# Designing a nanobody against a LysR substrate-binding domain

The target is a LysR substrate-binding domain-containing protein from Enterobacteriaceae.

Target sequence, possibly one domain of the protein: MVIALPRDNPLATQPTLALEQLRDVAPILFPREVAPGLYELVYNSCLRAGIDMQRAWQSSEISSSLSMVNAGFGFALVPQSMTCIQQPNVSYHPLSGAPLKTDIAIAW

Starting nanobody (both chains are numbered sequentially): QVQLQESGGGLVQPGGSLRLSCAASGDISGIKIRGWYRQSPGKQRELVATIFSNGITDHVYSVKGRFTISRENAKNAWYLQMNSLKPEDTGVYYCHAAKGAYLESWGQGTQVTVSS

Modelled complex:
């Protein structure tokens, strides 16, 4: 999982980011039915980091989330495989700090 | 300030079609996304479809294949073609435009009712 962020956001100068740094950036979230396991990982990781999920922008699918990042509307947490999608105003940042997967991916 | 006005709502039978229109006026420069939302009675407003300035479109799963968003740049307008309408599509449809995360505008809404 990596953070997709607008290139013009000041945080985009950092090589890695923690989700806690993005509390003032709107999250972009795809519907649960698109990828239920990934949705739960993203939603709960953002919620645990203190991100205001009530102000999330809706997208219809994961690739549409990147189009909203490109438009400057917020950040998205996406699989690393999505980094092959190149858009002018999207930069990708590996996560720093605690791994996302252990507490959430196996949570019931 | 962007002003948005919807039109094209109404009463239609199941399986019927409607075309919603949104006309934008005022300070329309810098709009990056244009869209449609809907609100059923007692529920939160939900996304239906989005069109980005680069022409990419996005439709929620429940309307994919039935609804199509489109844009007419010369008229500062965008549309929602709604086909194969179902009773669950009933609600108030709002057009939406945004220049950024905190720079958005909404129309007043147009009623769509799908009933036999």
């Amino acid at each position: 999982m990596v953070i997709a962020l607008p290139r013009d956001n000041p945080l985009a100068t950092q090589p890695t980011l923690a989700l806690e740094q993005l509390r003032d950036v709107a999250p972009i979230l795809f519907p649960r039915e698109v990828a239920p396991g990934l949705y739960e990982l993203v939603y709960n990781s953002c919620l645990r980091a203190g991100i205001d999920m009530q102000r999330a922008w809706q997208s219809s699918e994961i690739s549409s989330s990147l189009s909203m990042v490109n438009a400057g509307f917020g950040f998205a947490l996406v699989p690393q495989s999505m980094t092959c999608i190149q858009q002018p105003n999207v930069s990708y940042h590996p996560l720093s700090g605690a791994p996302l997967k252990t507490d959430i991916a196996i949570a019931w | 300030q962007v002003q948005l006005q919807e039109s094209g709502g109404g009463l239609v039978q199941p399986g019927g079609s409607l075309r919603l229109s949104c006309a934008a006026s005022g300070d329309i420069s810098g709009i990056k996304i244009r869209g449609w939302y809907r609100q059923s009675p007692g529920k939160q407003r939900e996304l239906v479809a989005t069109i980005f300035s680069n022409g990419i479109t996005d439709h929620v799963y429940s309307v994919k294949g039935r609804f199509t968003i489109s844009r007419e740049n010369a008229k500062n307008a965008w549309y929602l073609q709604m086909n194969s309408l179902k009773p669950e599509d009933t609600g108030v449809y709002y057009c939406h435009a945004a220049k950024g995360a905190y720079l958005e505008s909404w129309g007043q809404g147009t009623q769509v009712t799908v009933s036999s």

All structures and outcomes here are computed predictions, and none has been tested by experiment.

## Trial 1: D58I

The substitution D58I, in the binder's CDR2, is predicted to be damaging. It replaces a negative charge with a branched hydrocarbon. Neither the variant nor the starting nanobody can be placed reliably on the target, so no contact explains the difference. The starting sequence remains the working design.

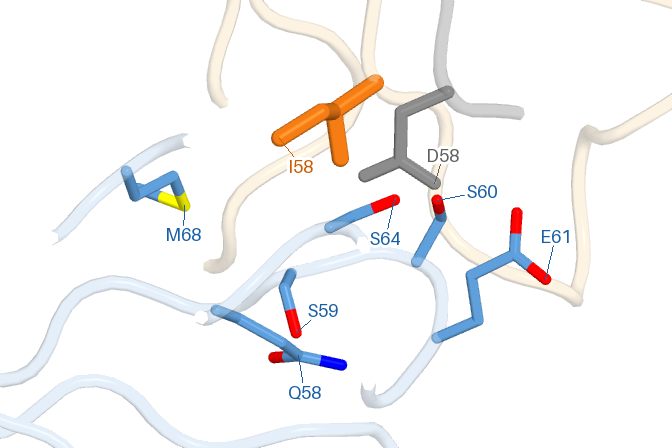
D58I with target Q58, S59, S60, E61 and S64, showing the old side chain in gray, the new one in orange and target residues in blue. The close-ups each come from a single predicted structure, whose polar contacts are dashed; the text follows the consensus of the predictions, so the two can differ.

## Trial 2: D58T and H96W

Combining D58T in CDR2 with H96W in CDR3 gives a poorer predicted binder. Threonine keeps a polar group but drops the charge, while tryptophan adds a much larger ring system. The binding geometry stays uncertain, and neither substitution can be blamed alone.

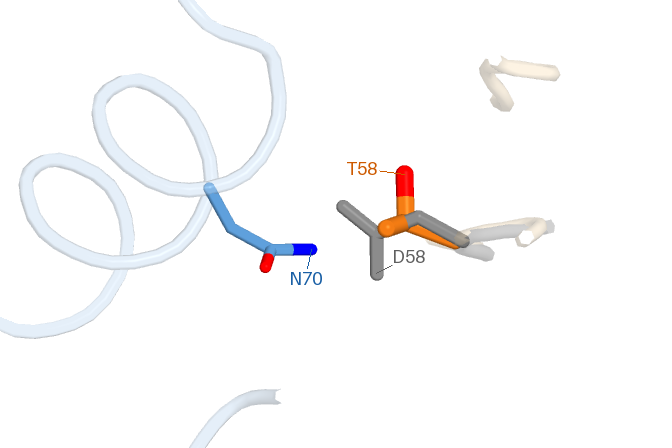
D58T with target N70, the two designs superimposed.

## Trial 3: I56F and T57I

The neighbouring CDR2 substitutions I56F and T57I are predicted to be damaging together. They add an aromatic ring and remove a hydroxyl, making the loop more hydrophobic, but the model still offers no dependable contacts to interpret.

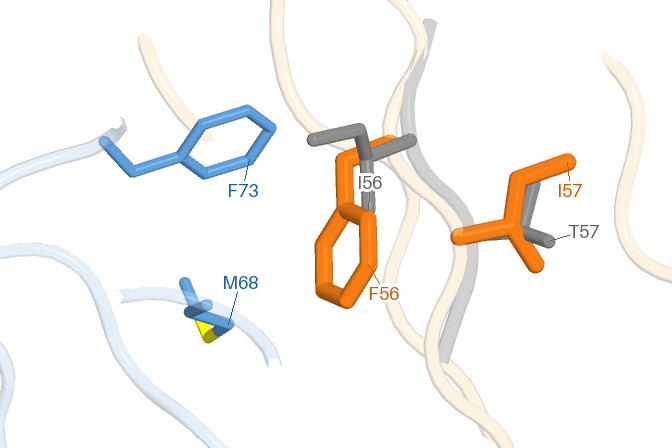
I56F and T57I with target M68 and F73, the two designs superimposed.

## Trial 4: F52I

With F52I in CDR2, the nanobody is a poorer predicted binder. The position stays hydrophobic, although a flat ring gives way to a smaller chain that branches next to the backbone. Without a trustworthy complex, the cause remains open.

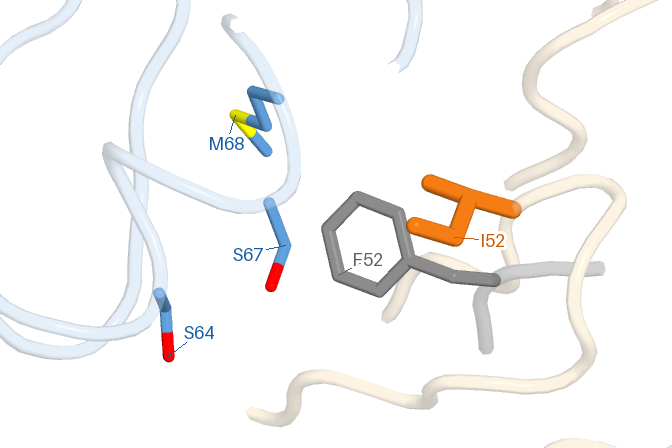
F52I with target S64, S67 and M68.

## Trial 5: H59F

H59F, also in CDR2, is predicted to be damaging. Phenylalanine preserves a ring but lacks histidine's hydrogen-bonding nitrogens. Whether that matters at the interface is unclear, since neither version docks convincingly.

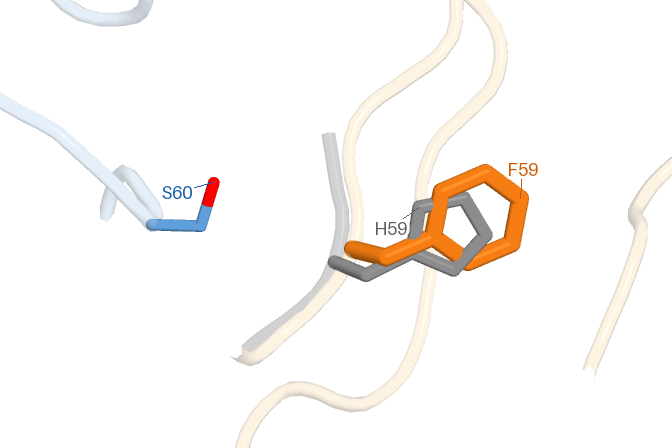
H59F with target S60.

## Trial 6: K99L

The CDR3 substitution K99L yields a poorer predicted binder. A flexible, positively charged side chain becomes a shorter, nonpolar one. The nanobody's placement is again too doubtful to link the result to a contact.

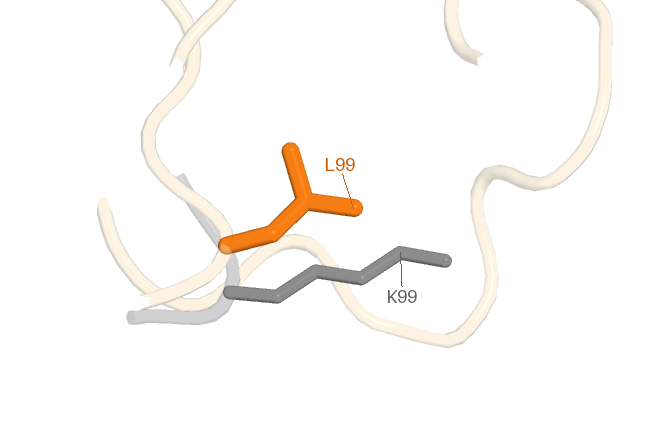
K99L, with no target residue near enough to be drawn.

## Trial 7: F52I and D58F

Pairing F52I with D58F in CDR2 is predicted to be damaging. In effect, the loop loses an acid and its aromatic ring moves to a new position, with no credible binding mode emerging. Because F52I is already unfavorable alone, this says little about D58F itself.

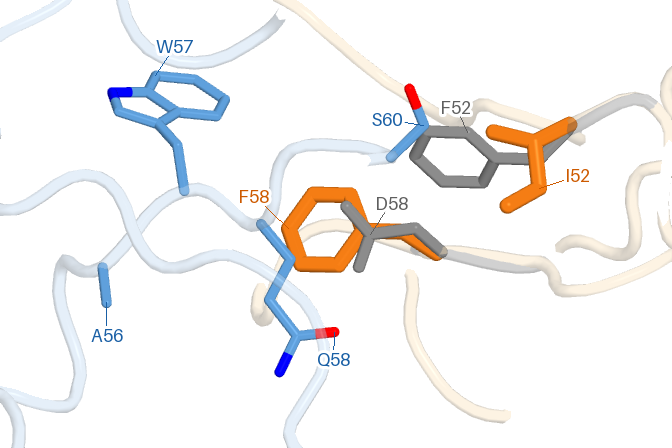
F52I and D58F with target A56, W57, Q58 and S60, the two designs superimposed.

## Trial 8: K99R and Y102T

K99R and Y102T, both in CDR3, make a poorer predicted binder. The first conserves a positive charge, and the second trades a large phenolic side chain for a small alcohol. The complex is too uncertain to explain the result, and the working design is still the starting sequence.

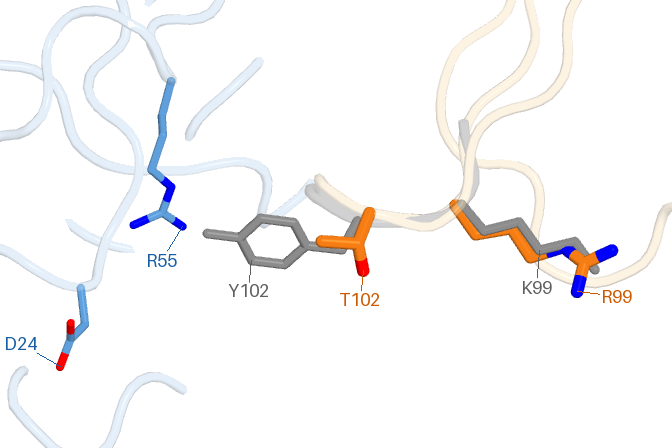
K99R and Y102T with target D24 and R55.

## Trial 9: G100N

G100N in CDR3 is predicted to be advantageous. The nanobody now takes up a credible position on the target, with the new asparagine just grazing target W57 and F73.

Such light contact hardly explains the gain. Glycine allows unusual backbone freedom, so one possibility is that asparagine restricts CDR3 to shapes that suit the surface. This variant becomes the working design.

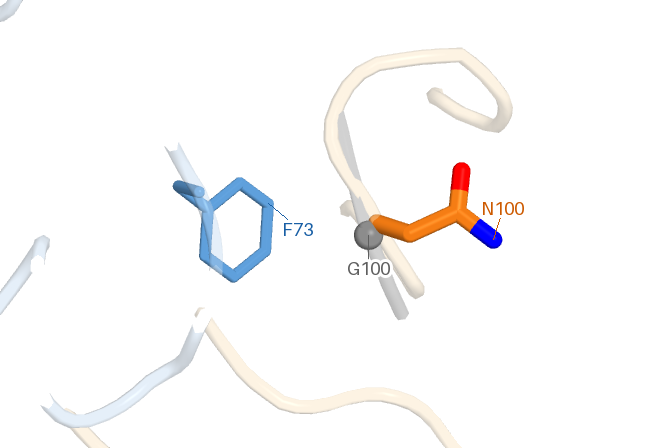
G100N with target F73.

## Trial 10: I33L and F52L

Adding I33L in CDR1 and F52L in CDR2 produces a better predicted binder. Binder I33 lies against target W57 and F73, whereas L33 keeps only the F73 contact. Binder F52 meets S67 and M68 on a target helix, whereas L52 meets only S67.

Each leucine touches less of the target, so added contact does not explain the improvement. Their shapes may simply fit more comfortably, though their separate contributions are unknown. Both join G100N in the working design.

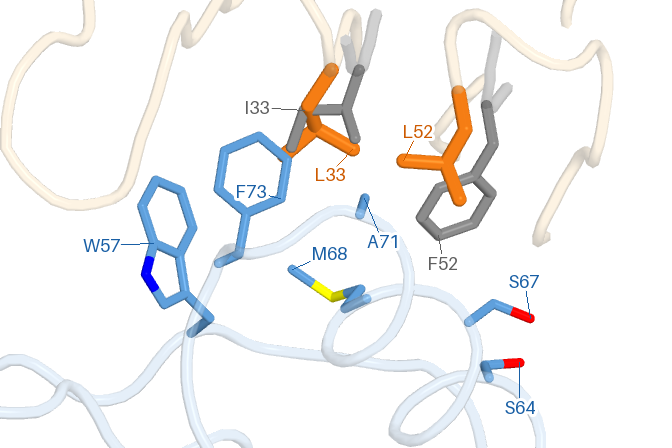
I33L and F52L with target W57, S64, S67, M68, A71 and F73.

## Trial 11: D58F and A101R

D58F in CDR2 together with A101R in CDR3 is predicted to be severely damaging. In the working design, binder D58 hydrogen-bonds to the backbone of target S60 and to the S60 and S64 side chains, while binder A101 rests against target W57. The variant no longer has a reliable placement.

Phenylalanine removes a like-charge encounter with nearby target E61, but it cannot make aspartate's hydrogen bonds. Arginine may also be too large for the space beside target W57. Either could account for the loss, and neither is kept.

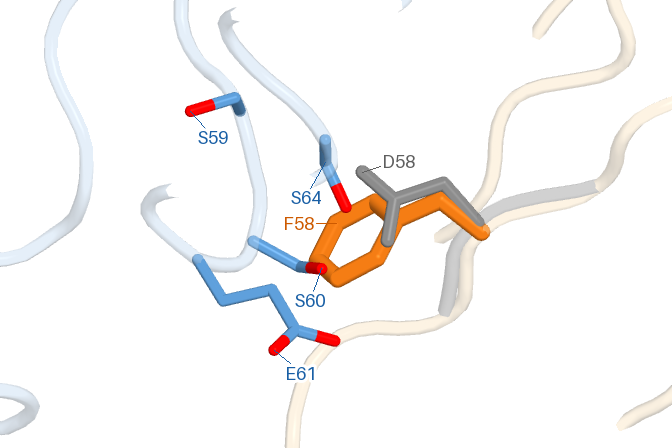
D58F with target S59, S60, E61 and S64, the two designs superimposed.

## Trial 12: L33R and L52I

The variant carrying L33R in CDR1 and L52I in CDR2 is a much poorer predicted binder. Where binder L33 touches only target F73, arginine reaches W57, M68 and F73 and hydrogen-bonds to the backbone of target Q58. Binder residue 52 shifts its contact from target S67 to F73.

Other interactions change too. The binder's framework residue L47 gains contact with target S60 but loses its backbone hydrogen bond to Q58. Binder H96 parts from target W57, and binder A98 from target F73. Arginine may win its contacts by displacing its neighbours and pushing a charge into a hydrophobic patch, although L52I could also contribute. Both leucines stay.

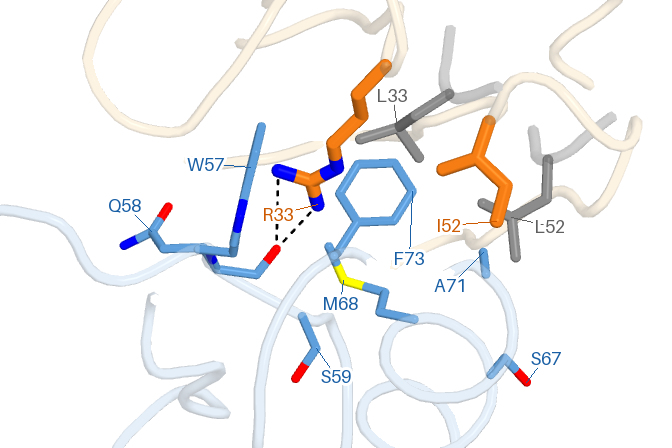
L33R and L52I with target W57, Q58, S59, S67, M68, A71 and F73.

## Trial 13: I56V and A101Y

I56V in CDR2 and A101Y in CDR3 are jointly predicted to be highly damaging. Beforehand, binder I56 only brushes target S67 and binder A101 sits against target W57. Afterwards, the model cannot settle on a binding geometry.

Valine merely trims a side chain that makes little contact, so the bulky tyrosine is the likelier cause. Trial 11 also suggests limited room at binder position 101, although neither trial isolates it. The working design is unchanged.

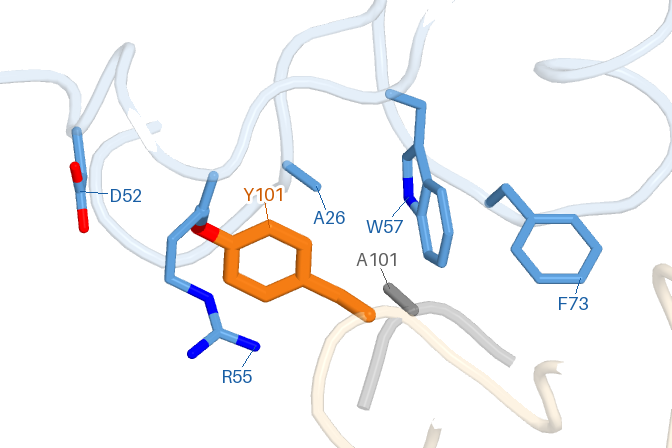
A101Y with target A26, D52, R55, W57 and F73.

## Trial 14: I56D and H96L

With I56D in CDR2 and H96L in CDR3, the nanobody is a much better predicted binder. The marginal contact of binder I56 with target S67 becomes a closer fit with a hydrogen bond. Binder L96 lies against target W57, as histidine did. Elsewhere, binder L52 gains contact with target A71, and binder A101 both reaches target F73 and forms a backbone hydrogen bond to W57.

Each new side chain plausibly matches its partner: a carboxylate accepts a hydrogen bond from a serine hydroxyl, and leucine presents a nonpolar surface to tryptophan. The additional contacts suggest that both loops seat more closely. The credit belongs to the pair, and both enter the working design.

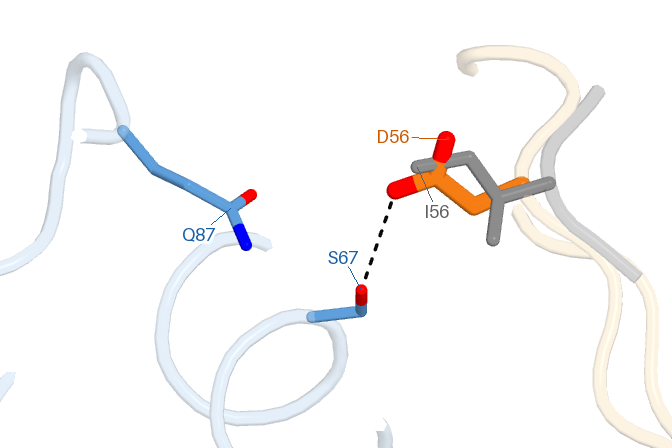
I56D with target S67 and Q87.

## Trial 15: A98K and N100M

Two CDR3 substitutions, A98K and N100M, are predicted to be strongly damaging in combination. Binder A98 contacts target W57 and F73, but lysine retains only W57. Methionine likewise keeps just the faint W57 contact of binder N100 and loses F73.

The nanobody shifts on the target. Binder K32 picks up target W57, and binder L52 picks up M68 and F73, but binder L47 loses its contacts with target Q58 and S59, including the backbone hydrogen bond. A long, charged residue in alanine's place may lever the nanobody out of position, though methionine's role cannot be separated. The pair is discarded.

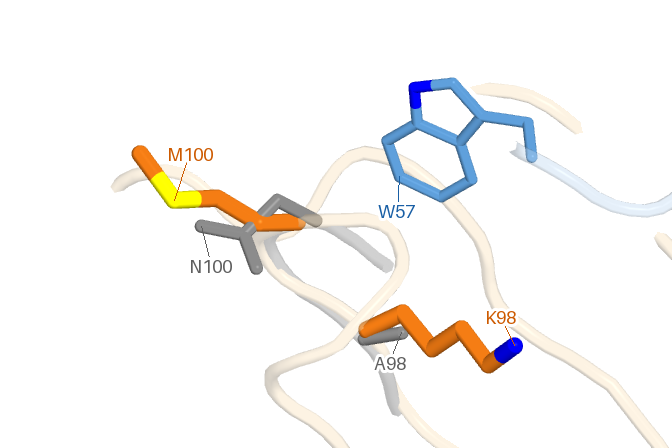
A98K and N100M with target W57, the two designs superimposed.

## Trial 16: D58S and N100D

D58S in CDR2 with N100D in CDR3 gives a far poorer predicted binder. Serine preserves one hydrogen bond to target S60 but loses aspartate's bonds to the S60 backbone and S64, along with its close fit against both residues. Binder D100 skims target W57 and F73 much as asparagine does.

Binder L47 gains contact with target S60, but binder L52 leaves target A71. The backbone hydrogen bond from binder H59 to target S60 disappears, as does the salt bridge between binder K64 and target E61. Serine is probably too short to hold this polar network together, although the new charge at position 100 may also cost something. Binder D58 and N100 are retained.

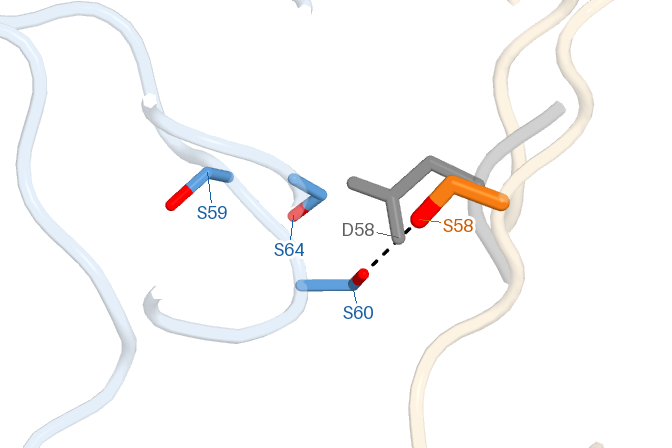
D58S with target S59, S60 and S64.

## Trial 17: L96I and A98R

L96I and A98R in CDR3 are predicted to be very damaging as a pair. In the working design, binder L96 and A98 both meet target W57, and A98 also meets F73. The variant has no dependable binding mode.

As with lysine in trial 15, a long cation may not fit where alanine does. Isoleucine's different branching could disturb the fit as well. Neither substitution is carried forward.

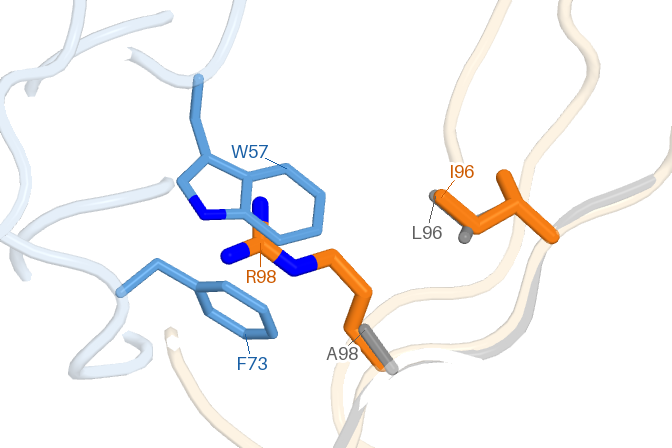
L96I and A98R with target W57 and F73, the two designs superimposed.

## The final design

The best design overall comes from trial 14 and carries I33L, F52L, I56D, H96L and G100N. It is a far better predicted binder than the starting nanobody, with a confidently modelled interface.

Final sequence: QVQLQESGGGLVQPGGSLRLSCAASGDISGIKLRGWYRQSPGKQRELVATILSNGDTDHVYSVKGRFTISRENAKNAWYLQMNSLKPEDTGVYYCLAAKNAYLESWGQGTQVTVSS

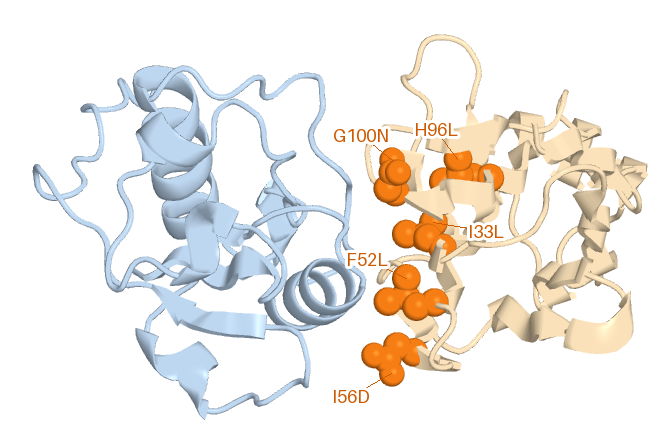
The whole final complex, with the target in pale blue, the binder in pale orange and side chains that differ from the start as orange spheres.

## What this target wants from a binder

The predictions favor compact, nonpolar side chains around target W57 and F73. Binder L33, A98 and A101 contact both rings, and L96 adds to the W57 contact. Binder K32 and E104 also lie against F73 and W57, respectively. Next to this patch, asparagine is preferred to glycine at binder position 100, possibly for its effect on loop shape.

At the target's serines, the predictions favor hydrogen-bonding carboxylates: binder D58 for S60 and S64, and binder D56 for S67. Every variant that replaces D58 fares worse, despite that residue's proximity to target E61. Leucine suits binder position 52, against the helix at target S67 and A71.

Several unchanged residues complete the modelled interface. Binder L47, H59 and A101 make backbone hydrogen bonds to target Q58, S60 and W57, respectively. Binder K64 pairs with target E61, while binder Y102 hydrogen-bonds to the backbone of target D24 and A26 and lies against R55.

The predictions disfavor long cations at binder positions 33, 98 and 101, tyrosine at 101 and isoleucine at 52. Most of this evidence comes from paired substitutions, so individual preferences remain inferences. Across the trials, new contacts tend not to pay when they come at the expense of the hydrogen bonds along target Q58 to S60 or the fit against W57 and F73.